# Substitutions in a Nanobody Directed at a Salmonid Pyrin Domain

The target was a pyrin domain-containing protein from Salmoninae, the group of fishes that includes salmon and trout; the chain studied may be only one domain of it. Pyrin domains are small helical modules best known for joining proteins together in inflammasome signalling.

Target sequence: MIIVVFHCLDVSRSYNAWIGILRRLLATLEELVTDELKMFQWFLNQNVLEGFSSIPSSRLENADRQDTVDKMVETYGPEGAVKISLEILRKMDQNNLAENLIICP

The site combined two stretches of the target. The first supplied acidic residues (Glu31, Asp35 and Glu36), followed by the largely hydrophobic Met39, Trp42 and Phe43. The second ran from Arg90 to Asn96 and offered the basic Arg90 and Lys91, then Met92, Asp93 and Gln94. Most of these residues lay in helices, although Leu32, Val33, Asp93 and Gln94 were in loops. A binder therefore met negative charge, greasy surface and exposed backbone within one footprint.

Structures and binding effects alike are computed here, not measured in the laboratory.

The binder was a nanobody, a single antibody domain that contacts its target mainly through three loops, CDR1 to CDR3. Its residues are numbered sequentially along the chain, not by an antibody scheme.

Starting nanobody sequence: QVQLQESGGGLVQAGGSLRLSCAASGSISIFNYMGWYRQAPGKLRELVAAILRNGNLFYADSVKGRFTISRDNAKNTVYLQMNSLKAEDTAVYYCNAVRRVGGERYEYWGQGTQVTVSS

A model of the two together, with the target as the first chain:
């Protein structure tokens, strides 16, 4: 459960942390244009991240940004979804988005 | 402004091969990614392959295993090697480059090169 994102949150963090994580993931994917979202989804389908199973292409077919967040959280949990998103964004050379995902307000 | 110029298109028999080139007028190392799109008559333009600055590659499922994207930073050129060509690969192929600077996204396009695969 514990990741870098959570140590910056207040005392209500189990519930508010999960809402905050989902909102930040969606906002991050909304910064990607459609073809960049396809690249992101392609990385989710590849078995390139150690310790994370891939999401089959059929489960991501025609998925929008919200669907993609939902599938990541369903597959990896909220903390895993952040971790895999950071890895994918760095592989995509989207380092500003990766930093924005983990920055405490 | 960086200009992109495609070359290498033409007519080829099914099962044949072509190599497309995209020459940039400046350094390609500034782009977050470069790639190839194609547009067949009556269809939307689709992303075919991309090469990211860090060397990671993307391929559309329809071309995976048949097409290979590569680059030569010294020549400021990106290539698309197209093997085992099929009639459905017939399209205008466009080179594309994307640069992100300070949150702004800049997009550059070539004029396109025709690829026609005859049966």
């Amino acid at each position: 459960m514990i990741i870098v994102v959570f140590h910056c949150l207040d005392v209500s963090r189990s519930y508010n942390a999960w809402i905050g994580i989902l909102r930040r993931l969606l906002a991050t994917l909304e910064e990607l244009v459609t073809d960049e979202l396809k690249m992101f989804q392609w990385f989710l389908n590849q078995n390139v991240l150690e310790g994370f199973s891939s999401i089959p292409s059929s489960r991501l077919e025609n998925a929008d940004r919200q669907d993609t967040v939902d599938k990541m959280v369903e597959t990896y949990g909220p903390e895993g979804a952040v971790k895999i998103s950071l890895e994918i964004l760095r592989k995509m050379d989207q380092n500003n988005l990766a930093e924005n995902l983990i920055i405490c307000p | 402004q960086v200009q992109l110029q495609e070359s290498g298109g033409g007519l080829v028999q099914a099962g044949g091969s072509l190599r497309l080139s995209c020459a940039a007028s400046g350094s390609i190392s500034i782009f977050n990614y470069m790639g190839w799109y194609r547009q067949a008559p009556g269809k939307l333009r689709e992303l075919v392959a991309a090469i990211l600055r860090n060397g990671n590659l993307f391929y559309a499922d329809s071309v995976k295993g048949r097409f290979t994207i590569s680059r030569d930073n010294a020549k400021n050129t990106v290539y698309l090697q197209m093997n085992s060509l099929k009639a459905e690969d017939t399209a205008v192929y466009y080179c594309n480059a994307v640069r992100r600077v300070g949150g702004e996204r800049y997009e550059y396009w070539g004029q396109g090169t025709q690829v026609t695969v005859s049966s």

In the starting model, CDR1 contributed Asn32, hydrogen-bonded to the backbone of target Asp93, and Tyr33, which hydrogen-bonded to Glu36 and packed on Glu36 and Met39. From the framework, Tyr37 bonded to Asp35, and Leu47 lay against Asp35 and Met39. CDR2 supplied Leu52 on Met92, Arg53 in a salt bridge with Asp93, Asn54 and Asn56 bonded to target backbone at Arg90 and Lys91, and Phe58 on Met39 and Trp42. In CDR3, Arg100 and Arg105 both formed salt bridges with Glu36. Each variant below is compared with the parent, meaning the best design up to that point.

## 1. Tyr33→Arg

This CDR1 substitution replaced an aromatic side chain with a long, positively charged one, and the variant is expected to be a weaker binder than the parent. Tyr33 had hydrogen-bonded to target Glu36 and packed on Glu36 and Met39. Arginine might have been expected to suit the acidic Glu36, but the model gave it no dependable position. Loss of the aromatic surface beside Met39 may have contributed. The parent kept Tyr33.

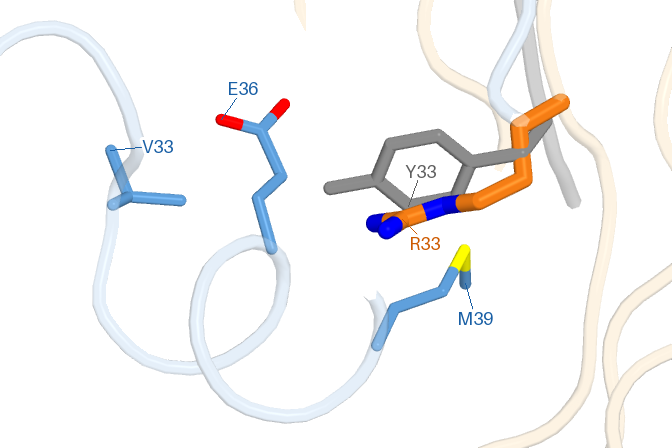
Close-up of Tyr33→Arg, with the old side chain in gray, the new one in orange and target residues Val33, Glu36 and Met39 in blue. Here and below, any dashes link polar atoms that lie close in one sampled model; the description keeps to bonds found in a majority of the models.

## 2. Phe58→Tyr

Here a hydroxyl group was added to an aromatic ring in CDR2, and predicted binding was essentially unchanged. Phe58 packed on target Met39 and Trp42, and Tyr58 did the same. The likely reason is that the aromatic ring, common to both residues, supplied most of what this spot used. With no gain to carry forward, the parent retained Phe58.

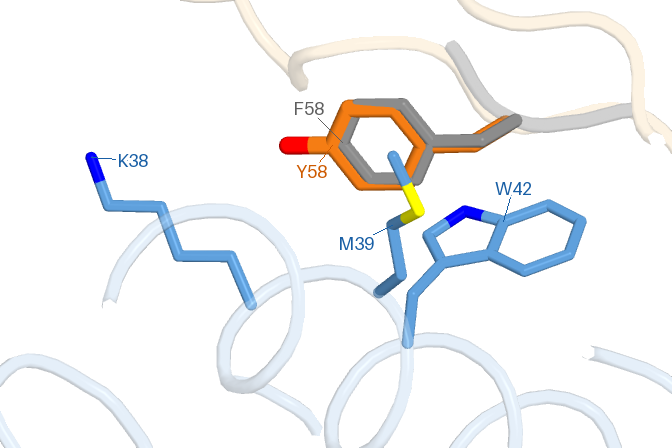
Close-up of Phe58→Tyr beside target residues Lys38, Met39 and Trp42.

## 3. Asn54→Trp

A small polar residue of CDR2 gave way to the largest aromatic one, and computed binding went down. Asn54 had hydrogen-bonded through its side chain to the target backbone at Arg90 and Lys91. Trp54 could not be placed reliably in the model, so its own contacts remain unknown. Its bulk may have been hard to fit where a compact polar group had sat. The parent was left as it was.

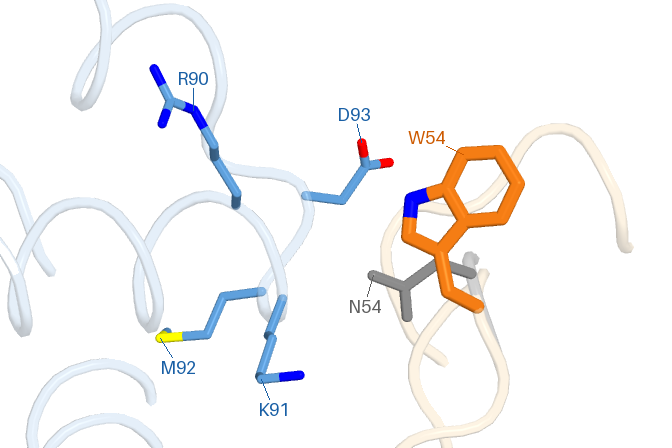
Close-up of Asn54→Trp near target residues Arg90, Lys91, Met92 and Asp93.

## 4. Leu52→Phe

This substitution exchanged one hydrophobic CDR2 side chain for a larger, aromatic one, and it is predicted to boost binding by a large margin. Leu52 had packed on target Met92 alone, whereas Phe52 reached Met39 and Phe43 as well. Neighboring Asn56 also came to pack on Lys91. The broader nonpolar contact probably accounts for much of the predicted gain, since a flat aromatic ring suits a surface built from methionine and phenylalanine. The variant became the new parent, and Phe52 was carried forward.

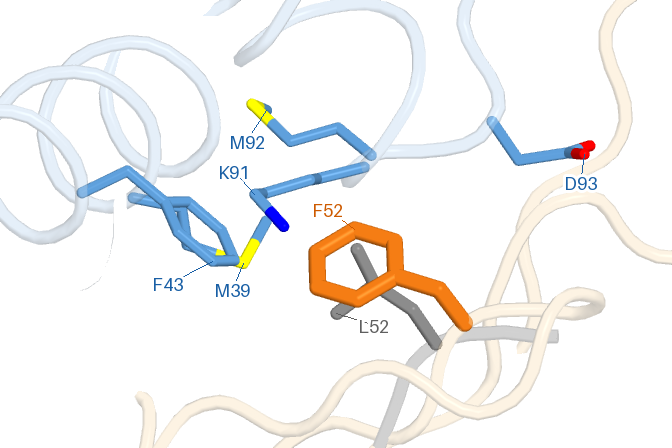
Close-up of Leu52→Phe with target residues Met39, Phe43, Lys91, Met92 and Asp93.

## 5. Phe58→Tyr, with Phe52 in place

The earlier substitution at position 58 was repeated on the new parent, and again the computed binding barely moved. Both side chains packed on target Met39 and Trp42, as they had before Phe52 was introduced. The added hydroxyl formed no steady new contact, which is consistent with the ring doing the work in either residue. Phe58 stayed in the parent.

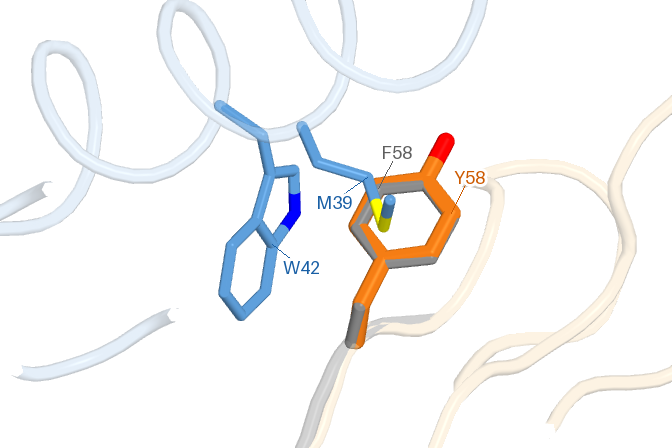
Close-up of Phe58→Tyr, made alongside Phe52, with target residues Met39 and Trp42.

## 6. Glu104→Leu

In CDR3, an acidic residue was replaced by a hydrophobic one, with no appreciable change in predicted binding. Neither Glu104 nor Leu104 made a steady contact with the target, so a small effect is unsurprising. The one difference appeared elsewhere: the backbone of binder residue Tyr59 gained a hydrogen bond to target Trp42. That extra bond brought no visible benefit. The parent kept Glu104.

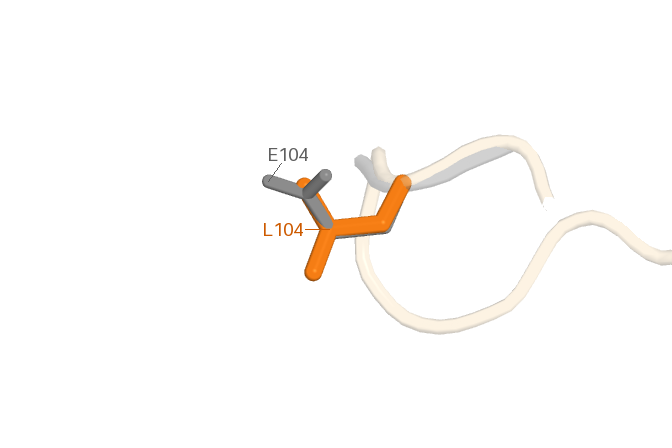
Close-up of Glu104→Leu, with no target residue close enough to be drawn.

## 7. Val101→Pro

A second CDR3 substitution put the rigid proline in place of valine, and the result was a predicted loss. Position 101 did not touch the target steadily in either form, but contacts disappeared around it. Asn32 lost its hydrogen bond to the side chain of target Asp93, while Arg100, the adjacent binder residue, lost both its hydrogen bond to Gln94 and its packing there. Proline restricts the backbone, so it may have disturbed the loop that positions Arg100. Val101 was retained.

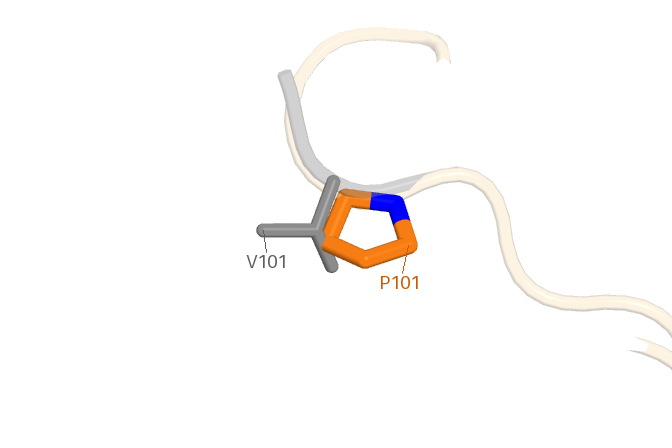
Close-up of Val101→Pro, with no target residue close enough to be drawn.

## 8. Tyr59→Gln

Near the end of CDR2, an aromatic residue was replaced by a polar, uncharged one, and the variant is expected to be a stronger binder than the parent. Tyr59 had made only marginal contact with target Trp42. With glutamine there, the backbone of residue 59 hydrogen-bonded to Trp42, although the new side chain itself gained no listed contact. The bond is not a sufficient explanation, because the Glu104→Leu variant gained the same one without any predicted improvement. The origin of the gain therefore remains open. Gln59 joined Phe52 in the new parent.

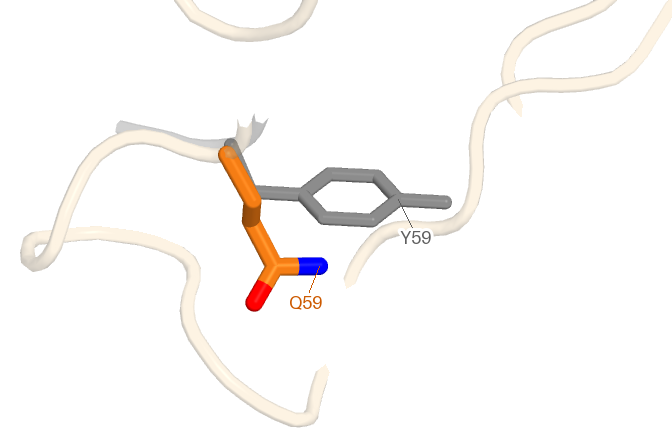
Close-up of Tyr59→Gln, with no target residue close enough to be drawn.

## 9. Leu57→Phe

This CDR2 substitution enlarged a hydrophobic side chain, yet predicted binding was about the same. Leu57 had only grazed target Trp42 and Phe43, and Phe57 did no more. Ala50, also in the binder, came to pack on Met39, but this was not accompanied by a gain. Extra aromatic surface probably helps only where it can settle against the target, and here it did not. The parent kept Leu57.

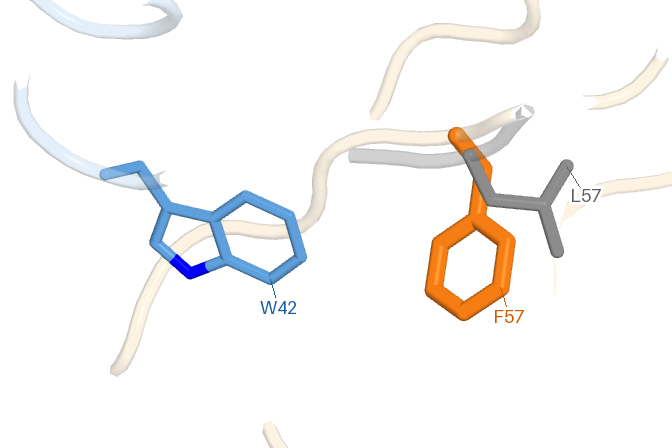
Close-up of Leu57→Phe near target residue Trp42.

## 10. Ala50→Leu

At the start of CDR2, a very small side chain was exchanged for a bulkier hydrophobic one, and binding was predicted to fall sharply. Ala50 had made slight contact with target Met39. Leu50 had no trustworthy placement in the model, so no replacement contact can be described. Both residues are nonpolar, which makes size the more likely problem: there may have been too little room for leucine. Ala50 remained in the parent.

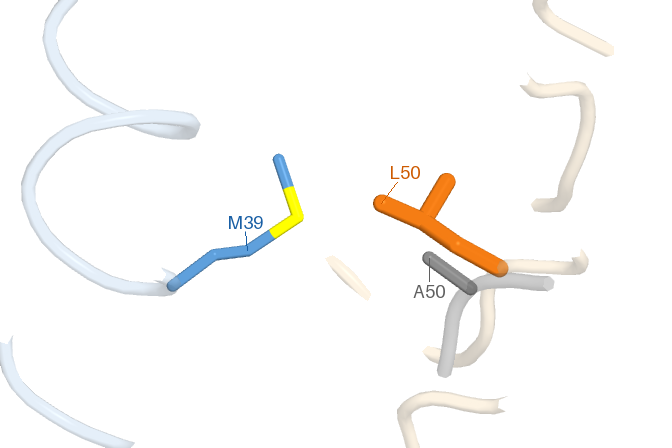
Close-up of Ala50→Leu beside target residue Met39.

## 11. Phe58→Tyr, with Phe52 and Gln59 in place

The exchange at position 58 was examined once more, now next to Gln59, and the computed effect was again negligible. Tyr58 packed on target Met39 and Trp42 just as Phe58 had. Changing the neighboring residue had not made the hydroxyl either useful or harmful, in keeping with a spot that mainly asks for an aromatic ring. Phe58 was kept.

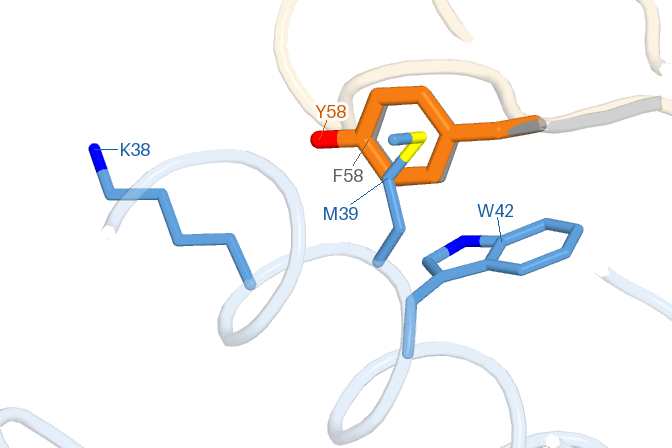
Close-up of Phe58→Tyr, made alongside Phe52 and Gln59, with target residues Lys38, Met39 and Trp42.

## 12. Phe52→Asn

This substitution put a small polar side chain where the parent had an aromatic one, and it brought a large predicted loss. Phe52 had packed on target Met39, Phe43 and Met92. Asn52 gave up all of that packing for a hydrogen bond to the backbone of Lys91. Nearby, Leu47 no longer packed on Met39, Asn54 lost its bond to the Lys91 backbone, and Asn56 lost its packing on Lys91. One polar contact seems to have been poor payment for the lost hydrophobic surface. The parent kept Phe52.

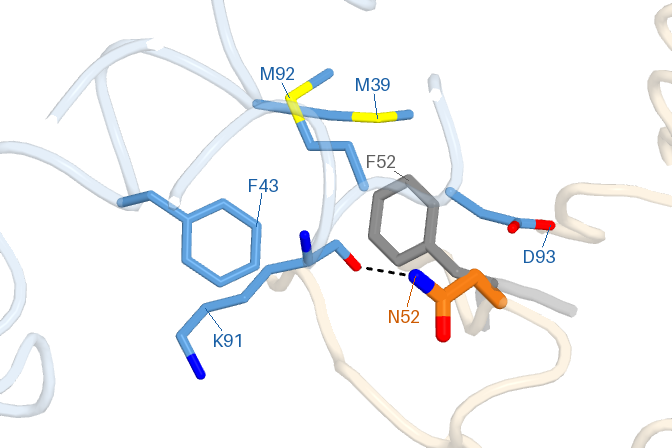
Close-up of Phe52→Asn with target residues Met39, Phe43, Lys91, Met92 and Asp93.

## 13. Phe52→Tyr

The same position then received tyrosine, which differs from phenylalanine only by a hydroxyl group, and predicted binding was again strongly reduced. This was not for want of packing, since Tyr52 still lay against target Met39, Phe43 and Met92. Elsewhere, Asn32 lost its hydrogen bond to the side chain of Asp93. A polar hydroxyl may be unwelcome among these hydrophobic residues, but the contacts alone do not explain so large a drop. Phe52 was retained.

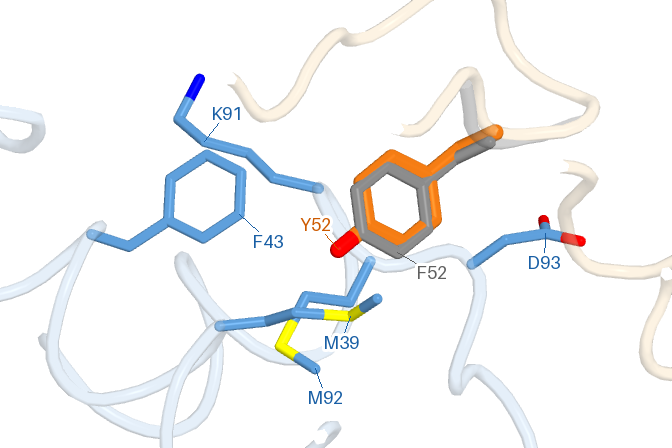
Close-up of Phe52→Tyr with target residues Met39, Phe43, Lys91, Met92 and Asp93.

## 14. Phe52→Pro

Proline, nonpolar but compact and rigid, was the next residue at position 52, and the variant is expected to be a much weaker binder. Pro52 still packed on target Met92, but contact with Met39 and Phe43 was lost. Asn56 began to pack on Phe43, yet it gave up its hydrogen bond to the Lys91 backbone. The smaller side chain probably could not cover the surface that phenylalanine had. The parent again kept Phe52.

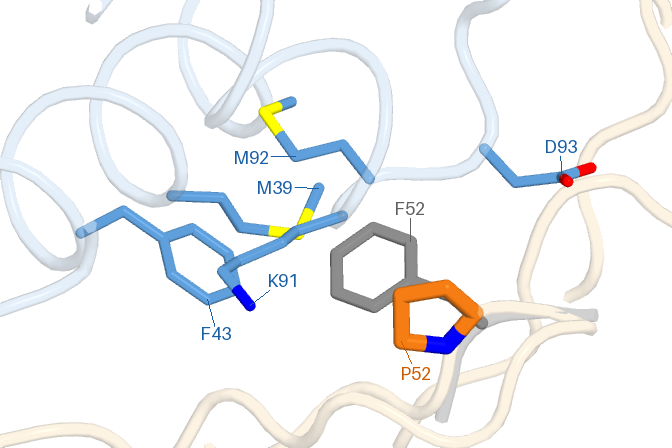
Close-up of Phe52→Pro with target residues Met39, Phe43, Lys91, Met92 and Asp93.

## 15. Asn56→Asp

In this CDR2 variant a neutral side chain became a negatively charged one of similar size, and predicted binding held level. Asn56 had hydrogen-bonded to the backbone of target Lys91 and packed on that residue; Asp56 instead formed a salt bridge with Lys91, a natural pairing of opposite charges. Asn32 also gained packing on Asp93, but Asn54 lost its hydrogen bonds to the backbone of Arg90 and Lys91. The new charge pairing may simply have been offset by these losses. Asn56 stayed.

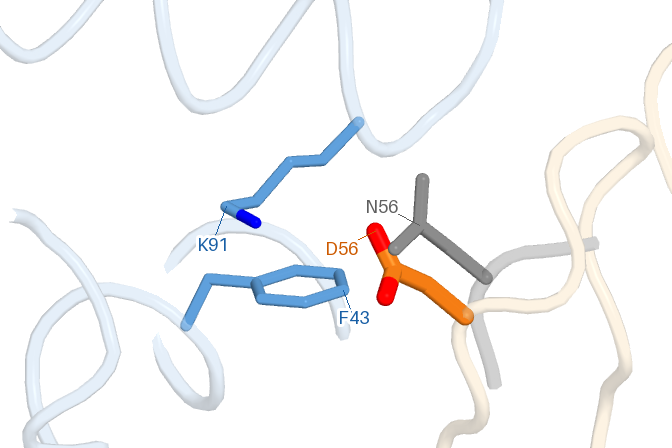
Close-up of Asn56→Asp with target residues Phe43 and Lys91.

## 16. Asn54→Thr

Position 54 was revisited with threonine, a small residue carrying both a hydroxyl and a methyl group, and predicted binding was improved. Asn54 had bonded to the target backbone at Arg90 and Lys91. Thr54 kept only the bond at Lys91, but it also packed on Lys91 and Asp93, and Asn56 gained packing on Phe43. A side chain that is partly polar and partly nonpolar may serve this spot well, because it can bond and pack at once. Thr54 was carried forward with Phe52 and Gln59.

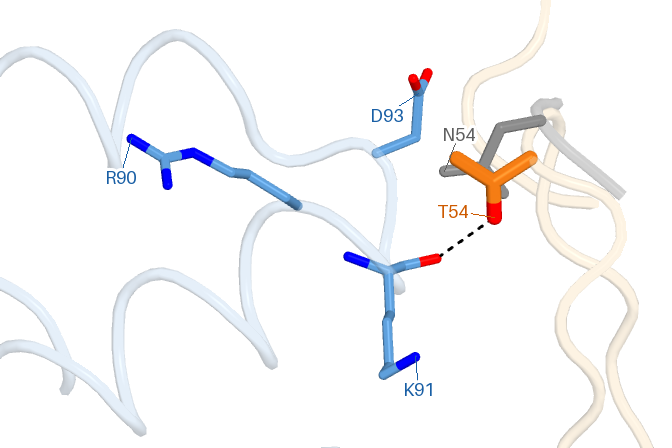
Close-up of Asn54→Thr with target residues Arg90, Lys91 and Asp93.

## 17. Asn32→Ile

Returning to CDR1, this substitution replaced a polar side chain with a purely hydrophobic one, and computed binding went down steeply. Asn32 had hydrogen-bonded to both the backbone and the side chain of target Asp93, whereas Ile32 could only pack on that residue. Arg100 in CDR3 also lost its hydrogen bond to the backbone of Glu31 and its salt bridge with Glu36. Isoleucine's side chain cannot form hydrogen bonds, which probably makes it a poor partner for an acidic residue. Asn32 was kept.

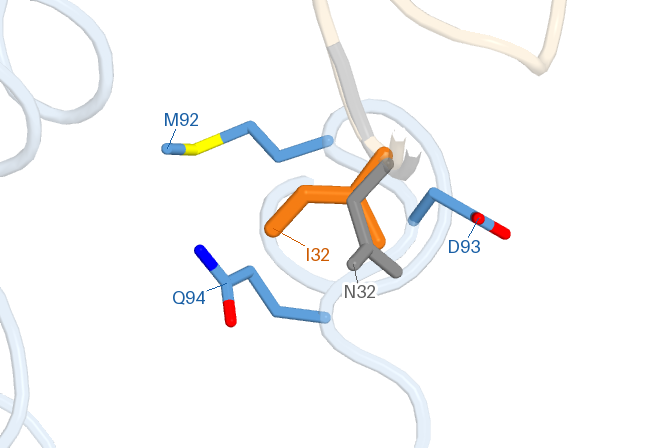
Close-up of Asn32→Ile with target residues Met92, Asp93 and Gln94.

## The final design

The best design overall was the parent carrying Leu52→Phe/Asn54→Thr/Tyr59→Gln, and it is expected to be a far stronger binder than the starting nanobody.

Final nanobody sequence: QVQLQESGGGLVQAGGSLRLSCAASGSISIFNYMGWYRQAPGKLRELVAAIFRTGNLFQADSVKGRFTISRDNAKNTVYLQMNSLKAEDTAVYYCNAVRRVGGERYEYWGQGTQVTVSS

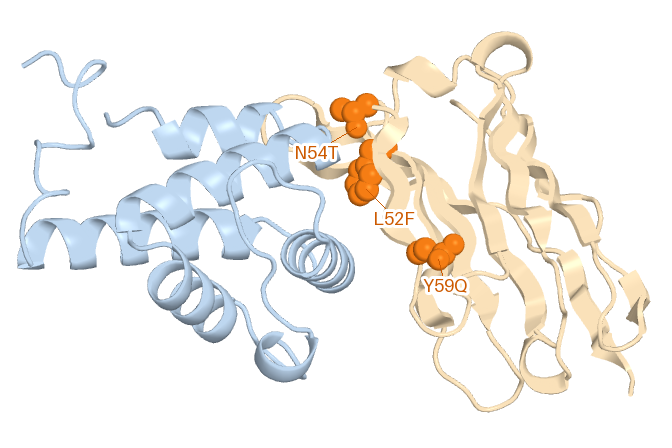
The whole final complex, with the target in pale blue, the binder in pale orange and the side chains that differ from the start shown as orange spheres.

## What this target wants from a binder

The predictions favor a hydrophobic, aromatic center flanked by polar and charged contacts. Binder position 52 showed this most clearly. Phenylalanine there, lying over target Met39, Phe43 and Met92, was favored over leucine, asparagine, tyrosine and proline. The tyrosine result warns that matching the packing is not always enough. Position 58 also packed on Met39 and Trp42, but accepted phenylalanine or tyrosine equally.

Around that center, the demands were for polarity and modest size. At position 54, a small side chain able to bond to the target backbone was favored, threonine more than asparagine, while tryptophan was disfavored. Position 32 called for asparagine facing Asp93, not isoleucine. Position 56 tolerated either asparagine or aspartate near Lys91. Position 59 favored glutamine over tyrosine, for reasons the contacts leave unclear.

The acidic part of the target, Asp35 and Glu36, was met by Tyr33, Tyr37, Arg100 and Arg105. Of these, only Tyr33 was varied, and arginine was a poorer choice there even though Glu36 is acidic. The other three, along with Arg53 opposite Asp93, look valuable from their contacts, but their importance was not tested directly.

Finally, the predictions advise against added bulk at position 50, where leucine was much worse than alanine, and against proline at position 101, which touched nothing itself but whose substitution coincided with lost contacts nearby. Changes at positions 57 and 104 made little difference, so effort is better spent on the residues that meet the target firmly or hold those residues in place.